Binder design against a bacterial DUF3467 domain-containing protein

The site on this bacterial DUF3467 domain-containing protein poses a mixed chemical problem. Its strands offer backbone groups for hydrogen bonding, but their hydrophobic side chains lie among charged ones, and a very polar tail runs nearby. A binder has to cover the greasy surface without stranding the polar groups. All structures and binding outcomes described here are computed, not measured.

The target sequence is: MGPERTSSRNENAVEGRYANFFKIGYNSAEFIIVYGQYYPENDQAELCGRIITHPSYAKSLLSALQATVDEYELKFGEIQQDSDR

The starting design is a 69-residue minibinder: SPPYRVTIEPDGDRVTVRIRRNPDAPEPEPGYALVKLTDDDGYIWLVALPLRPNARYSWPFKGADYEVQ

Co-folded model of the target and the binder:
Amino acid sequence: MGPERTSSRNENAVEGRYANFFKIGYNSAEFIIVYGQYYPENDQAELCGRIITHPSYAKSLLSALQATVDEYELKFGEIQQDSDR
Amino acid sequence: SPPYRVTIEPDGDRVTVRIRRNPDAPEPEPGYALVKLTDDDGYIWLVALPLRPNARYSWPFKGADYEVQ
Repeated sequence: MGPERTSSRNENAVEGRYANFFKIGYNSAEFIIVYGQYYPENDQAELCGRIITHPSYAKSLLSALQATVDEYELKFGEIQQDSDR
Repeated sequence: SPPYRVTIEPDGDRVTVRIRRNPDAPEPEPGYALVKLTDDDGYIWLVALPLRPNARYSWPFKGADYEVQ
């Protein structure tokens, strides 16, 4: 009983989800980012969640992701495109 | 000839993308196929799928207008 006085990370923490499958959708009003898990043993992707956002914020996300990938590659070398390793 | 042939196969509430290596092409570099689909609600979806010989990728999807980019 009672909440475990867990680390402060749990008080406002968002649970992490591994994802290796993504699809990005849009219409005139919004972008949708769907993430999920692809299982090679049965060729299936299970869709885990979706993020709905305005096109301007999708554009901000693109910029942040590109900058982060660029920094990663400067430190650790080029990411291989089929890198489930 | 392109090194991979990519086909998009709708099947009820799912779509399957099949990748087949073209045996007449040189061994290709690793990469991704970009697939574009339009759902029944009018959203346009883009999916990047790893290029692997004889791979299949299936997920829930209903729509039309399937295109390999």

The binder's fourth strand pairs with the target backbone at I24 and Y26, and its fifth strand pairs with target D43 and A45. Each variant is made from the baseline, meaning the best design so far, and compared with it. Changes always refer to binder residues.

The first variant is W45->S/L46->Y, on the fourth strand. Binder W45 lies across target K23, I24, G25, I32 and V34, while L46 shares a backbone hydrogen bond with target I24. The modelled interface after these changes is less stable. No reliable bound arrangement emerges. Losing the broad indole ring is a plausible cause, but this variant cannot separate the two changes.

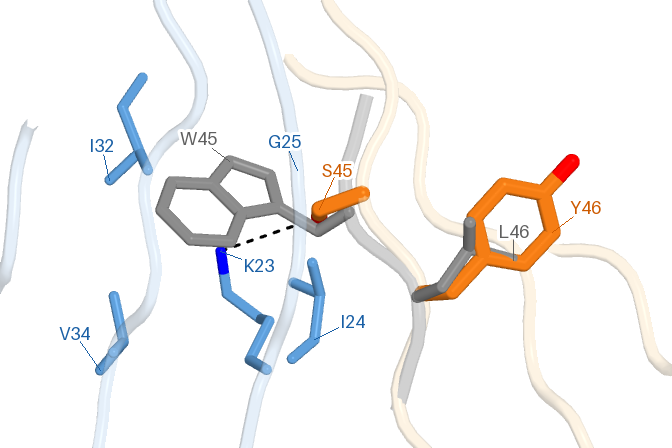
W45->S/L46->Y beside target K23, I24, G25, I32 and V34, with old side chains gray, new ones orange and target residues blue. Here and below, any dashes link polar atoms that lie close in one sampled model; the text goes by what most predictions agree on, which may be fewer bonds.

W45->F alone puts a smaller aromatic ring on the same patch, around target G25 and I32. It is flagged as probably looser than the baseline in predicted binding. Again the binder cannot be placed with confidence, which suggests that aromatic character alone is not enough here.

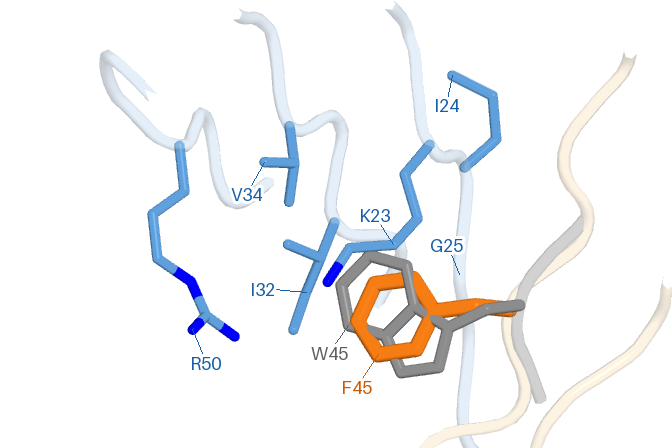
W45->F with target K23, I24, G25, I32, V34 and R50.

W59->F changes a fifth-strand residue that rests against target F21 and K23. Predicted affinity goes up, and the change is carried forward. The phenylalanine keeps both contacts. Elsewhere, binder R14 gains a hydrogen bond to the target A45 backbone and a salt bridge with target E46, and the binder L51 backbone bonds to target Q81. A more compact ring may let the surrounding interface settle.

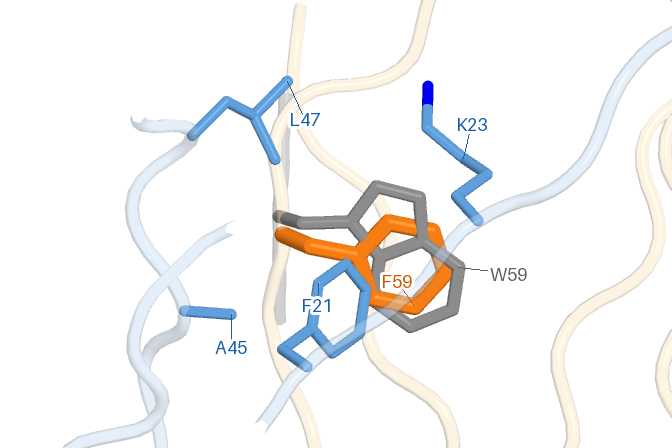
W59->F among target F21, K23, A45 and L47.

W45->F is tried on this new baseline, replacing the indole that spans the target from K23 to V34. The predicted call is worse. This time the phenyl ring can be placed, and it meets target K23, I24, G25 and I32 but misses V34. It probably covers too little of the patch.

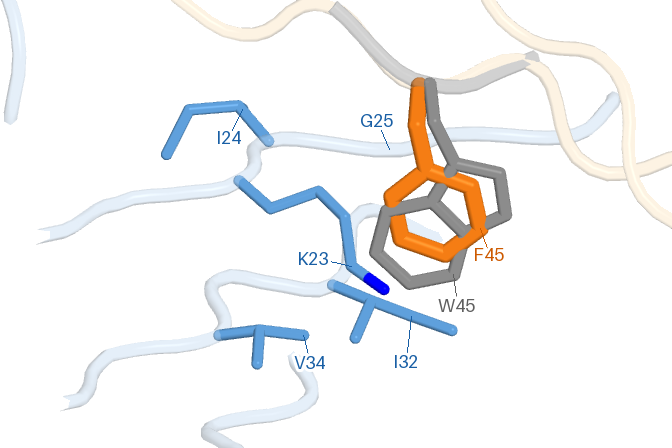
W45->F against target K23, I24, G25, I32 and V34.

Y43->W/P60->D alters both pairing strands. Binder Y43 lies against target Y26, N27, E30 and I32 and hydrogen bonds to N27 and E30, while P60 touches target L47. The result is a worse predicted binder. W43 keeps the packing and adds target G25, but makes neither hydrogen bond. D60 trades the L47 contact for a backbone bond to target K23, and binder R14 loses its links to target A45 and E46. Either change could be responsible.

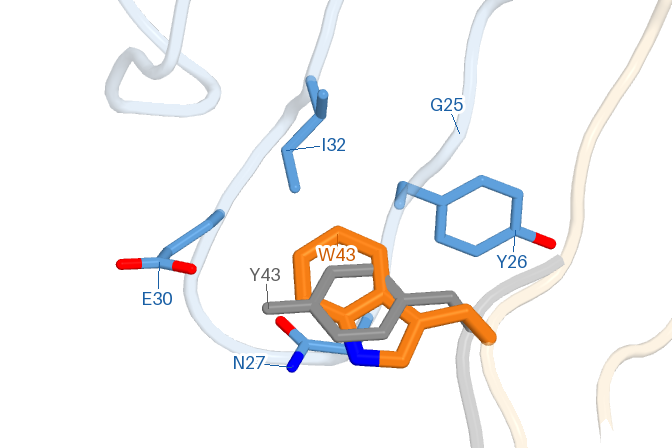
Y43->W near target G25, Y26, N27, E30 and I32.

S1->D places an acid at the binder's amino terminus, where serine has no lasting contact with the target. The modelled interface is about as stable as before, and the baseline stays. The aspartate finds no partner either. The backbone bond from binder L51 to target Q81 disappears, which hints that it contributes little.

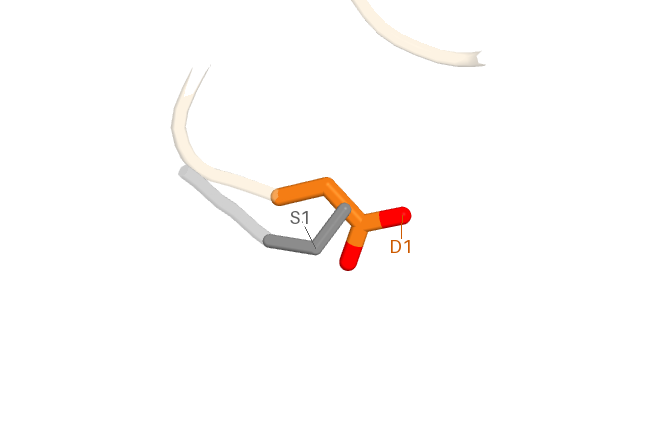
S1->D, with no target residue near enough to draw.

Y43->R exchanges the ring that hydrogen bonds to target N27 and E30 for a flexible cation. Binding is predicted to be far looser than the baseline. Arginine touches only target I32 and forms no salt bridge with E30, and the backbones of binder G31 and L51 lose their bonds to target Q81. A complementary charge apparently cannot replace a ring that both packs and hydrogen bonds.

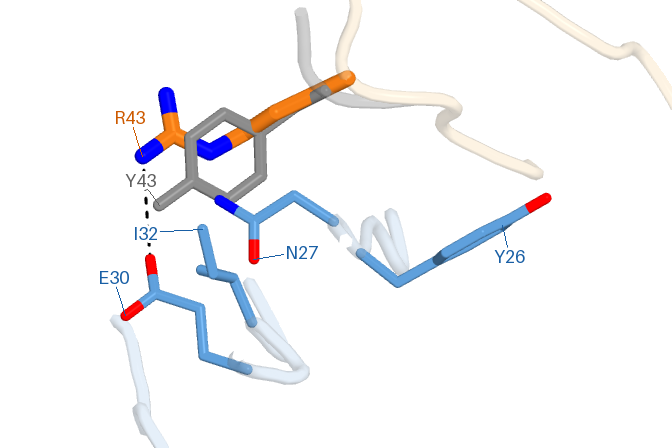
Y43->R beside target Y26, N27, E30 and I32.

F59->L substitutes a branched aliphatic side chain for the ring against target F21 and K23. Computed affinity drops sharply. With no dependable model of the complex, the reason is uncertain, but a flat aromatic face may be needed against the target's phenyl ring and lysine chain.

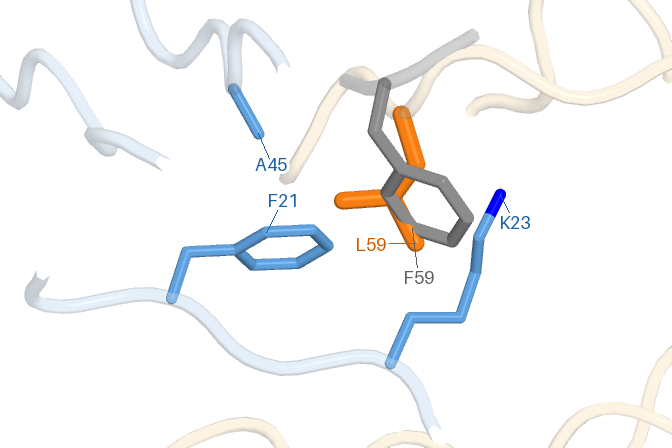
F59->L with target F21, K23 and A45.

L51->V/F59->Y changes a loop residue whose backbone bonds to target Q81, along with the ring on target F21 and K23. The predicted call is far worse. V51 has no persistent target contact, and Y59 touches target F21 and A45 but leaves K23. The added hydroxyl may displace the ring, or the beta-branched valine may strain the loop.

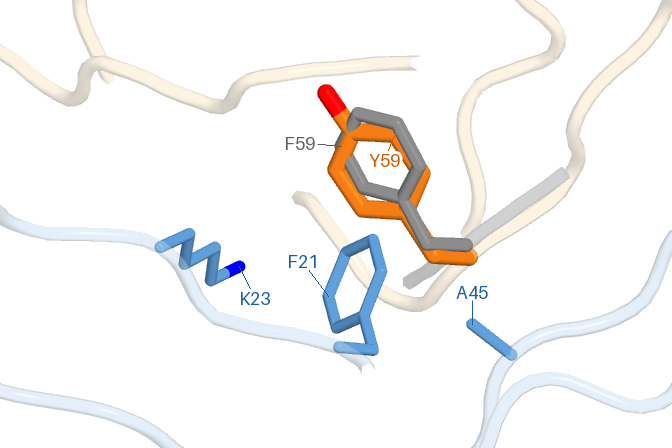
F59->Y near target F21, K23 and A45.

F59->Y alone isolates the added hydroxyl on the ring that meets target F21 and K23. It gives a worse predicted binder. Both contacts survive, binder R52 gains a contact with target D82, and binder L51 loses its bond to target Q81. The contacts do not explain the loss well, though partly burying a hydroxyl could be costly. The larger drop in the preceding variant suggests that L51->V adds a penalty there.

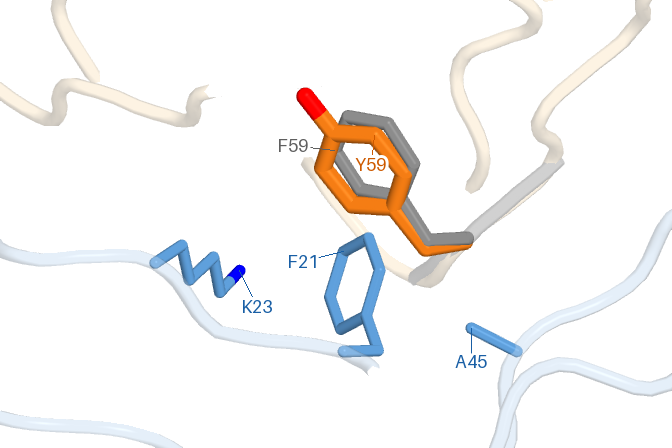
F59->Y beside target F21, K23 and A45.

Y32->D/L46->F changes a third-strand tyrosine that only grazes target Q81, and the leucine whose backbone pairs with target I24. The modelled interface is more stable, and both changes join the baseline. D32 hydrogen bonds to target Q81 and forms a salt bridge with R85, while F46 keeps the backbone pairing. Binder P30 now meets target D82, and binder G31 and P50 engage target R85, although two backbone bonds to Q81 and the salt bridge from binder R14 to target E46 are lost. A better hold on the target's tail is a likely explanation, but neither change is tested alone.

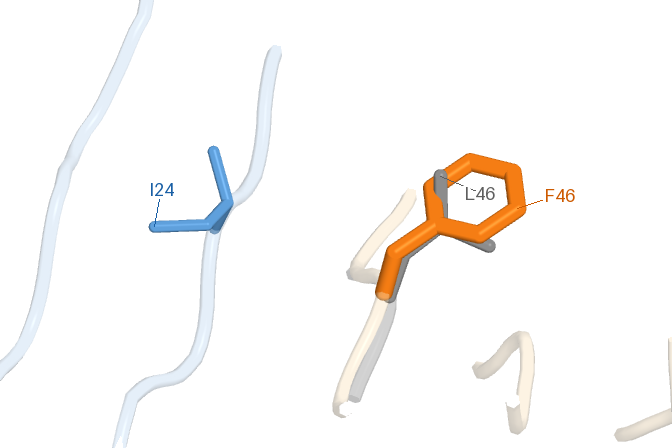
L46->F next to target I24.

P50->E/R56->N replaces a fourth-strand proline resting on target R85 and a fifth-strand arginine that forms a salt bridge with target D43. The pair is flagged as probably looser in predicted binding. E50 only brushes target Q81, and binder G31 and D32 lose their links to R85. N56 keeps the backbone bond to target Y38 but offers D43 a hydrogen bond in place of the salt bridge. Weaker charge pairing at either site could account for the result.

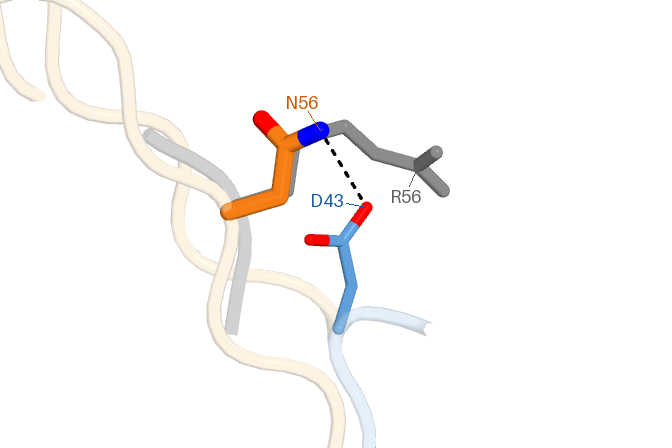
R56->N next to target D43.

W45->S, now alone, removes the ring covering target K23, I24, G25, I32 and V34. Predicted affinity goes down. Serine reaches only K23, and a new contact between binder L37 and that lysine does not make up the difference. This supports the inference that position 45 works by covering a wide surface.

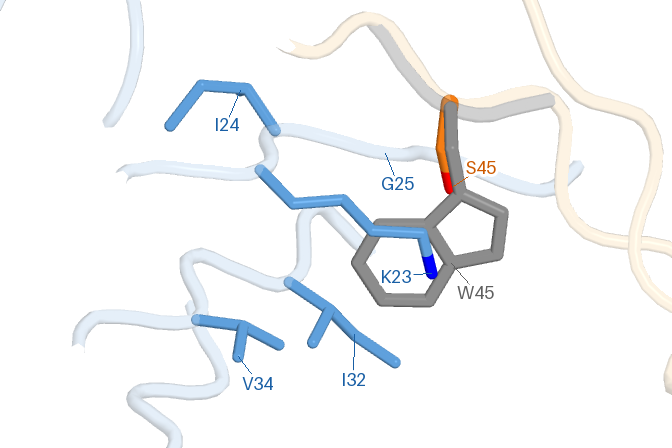
W45->S with target K23, I24, G25, I32 and V34.

Y43->H puts a smaller polar ring where tyrosine contacts target Y26, N27, E30 and I32. The computed call is far worse. Histidine touches only N27 and makes neither of tyrosine's hydrogen bonds. It is probably too short to reach the partners of the phenolic hydroxyl.

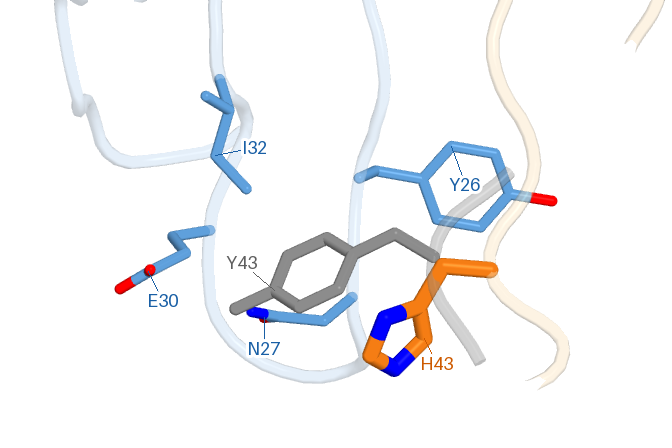
Y43->H among target Y26, N27, E30 and I32.

P10->A/D32->F changes a first-strand proline with no regular target contact, and the aspartate that holds target Q81 and R85. This is a far worse predicted binder, and its position on the target is uncertain. Removing the acid from a polar site is the more obvious suspect, but an effect of P10->A on the binder's fold cannot be excluded.

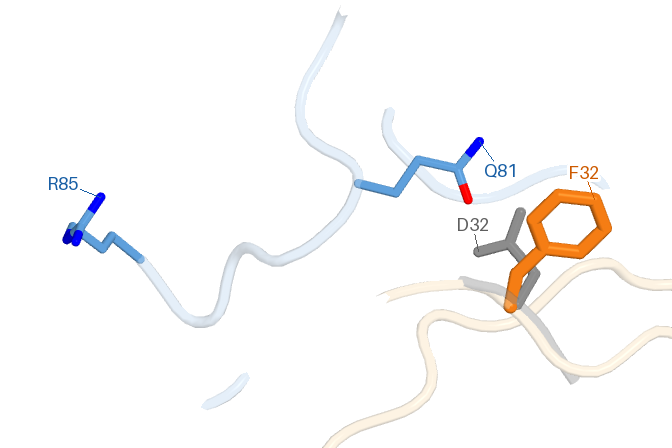
D32->F near target Q81 and R85.

Y43->R returns on the baseline that carries D32 and F46, again removing the phenol bonded to target N27 and E30. The modelled interface is much less stable. Arginine merely skims target Y26 and N27, and binder D32 loses its hydrogen bond to target Q81. The added contacts at the tail do not seem to make the tyrosine dispensable.

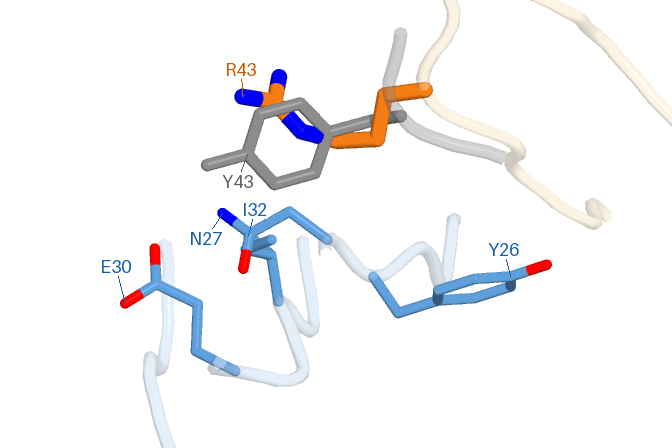
Y43->R with target Y26, N27, E30 and I32.

W45->Y offers a phenol in place of the indole on target K23, I24, G25, I32 and V34. Binding is expected to be looser than the baseline. Tyrosine keeps the first three contacts but loses I32 and V34. Like phenylalanine, it seems too narrow to span the whole patch.

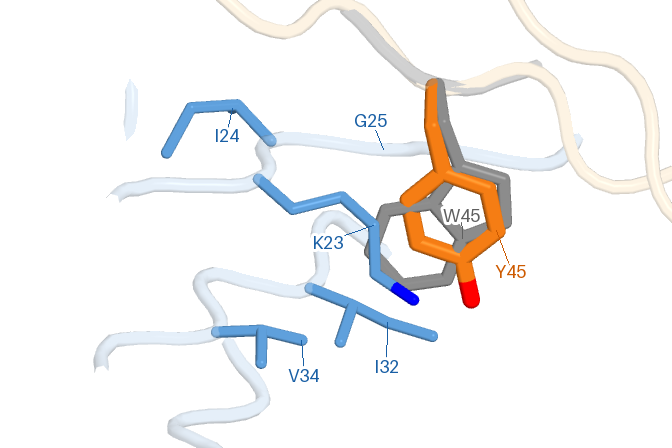
W45->Y against target K23, I24, G25, I32 and V34.

G31->A adds a methyl group to a loop glycine whose backbone, in this baseline, bonds to target Q81 and R85. Computed affinity falls. Alanine loses both bonds and keeps only a glancing contact with Q81, while binder R52 ends up near the like charge of target R85. The loop may need glycine's small size or conformational freedom to present its backbone to the tail.

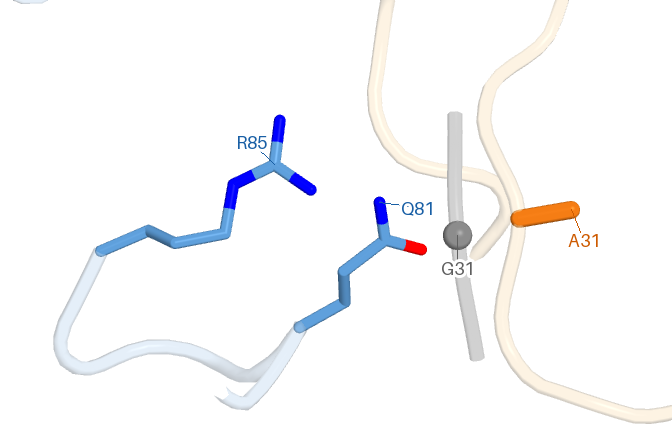
G31->A beside target Q81 and R85.

F61->H changes a loop residue just beyond the fifth strand, where phenylalanine hardly reaches target K23. The predicted call is better, and the change is kept. Histidine hydrogen bonds to K23, as does the backbone of binder P60. That backbone bond also appears in several variants that fare worse, so the likelier source of the gain is the imidazole, which can accept a hydrogen bond from the lysine's amino group.

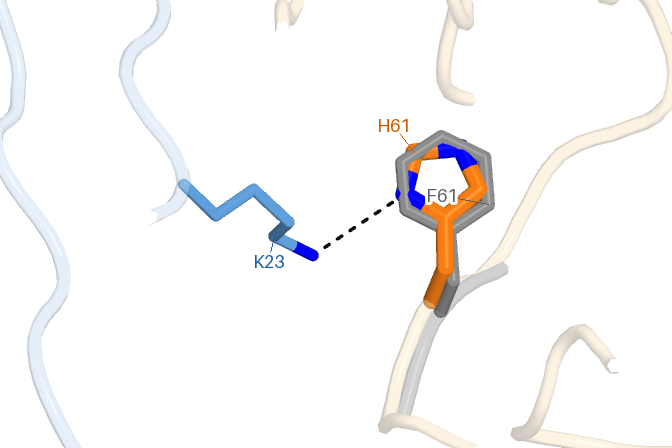
F61->H next to target K23.

The best design overall carries Y32->D/L46->F/W59->F/F61->H. It is predicted to bind far better than the starting design, and its interface is modelled with confidence. Its sequence is: SPPYRVTIEPDGDRVTVRIRRNPDAPEPEPGDALVKLTDDDGYIWFVALPLRPNARYSFPHKGADYEVQ

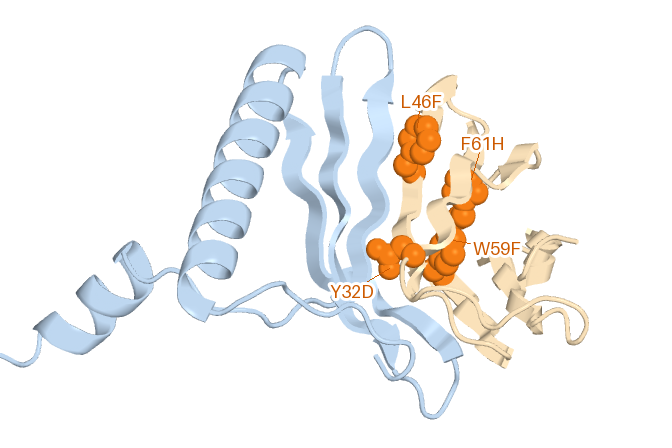
The whole final complex, with the target pale blue, the binder pale orange and the side chains that differ from the start as orange spheres.

The predictions favor a binder that pairs its backbone with target I24 and Y26 through positions 46 and 44, and with target D43 and A45 through position 58. On that frame, three aromatic positions each prefer a different ring. Binder position 43 favors tyrosine, which packs while bonding to target N27 and E30, and arginine or histidine there is very costly. Position 45 favors tryptophan, the only residue tried that stretches from target K23 to V34, over phenylalanine, tyrosine or serine. Position 59 favors phenylalanine against target F21 and K23, with tryptophan and tyrosine behind it and leucine far behind.

Around this core, the predictions favor polar partners for the target's charges: histidine at binder position 61 for target K23, and glycine at 31 followed by aspartate at 32 for target Q81 and R85. The support for binder D32 and F46, and for keeping P50 and R56, comes only from paired changes and is less certain. On these predictions, the things to avoid are shrinking the rings at 43 and 45, making 59 polar or aliphatic, adding a side chain at 31, and breaking the salt bridges to target D43 and R85.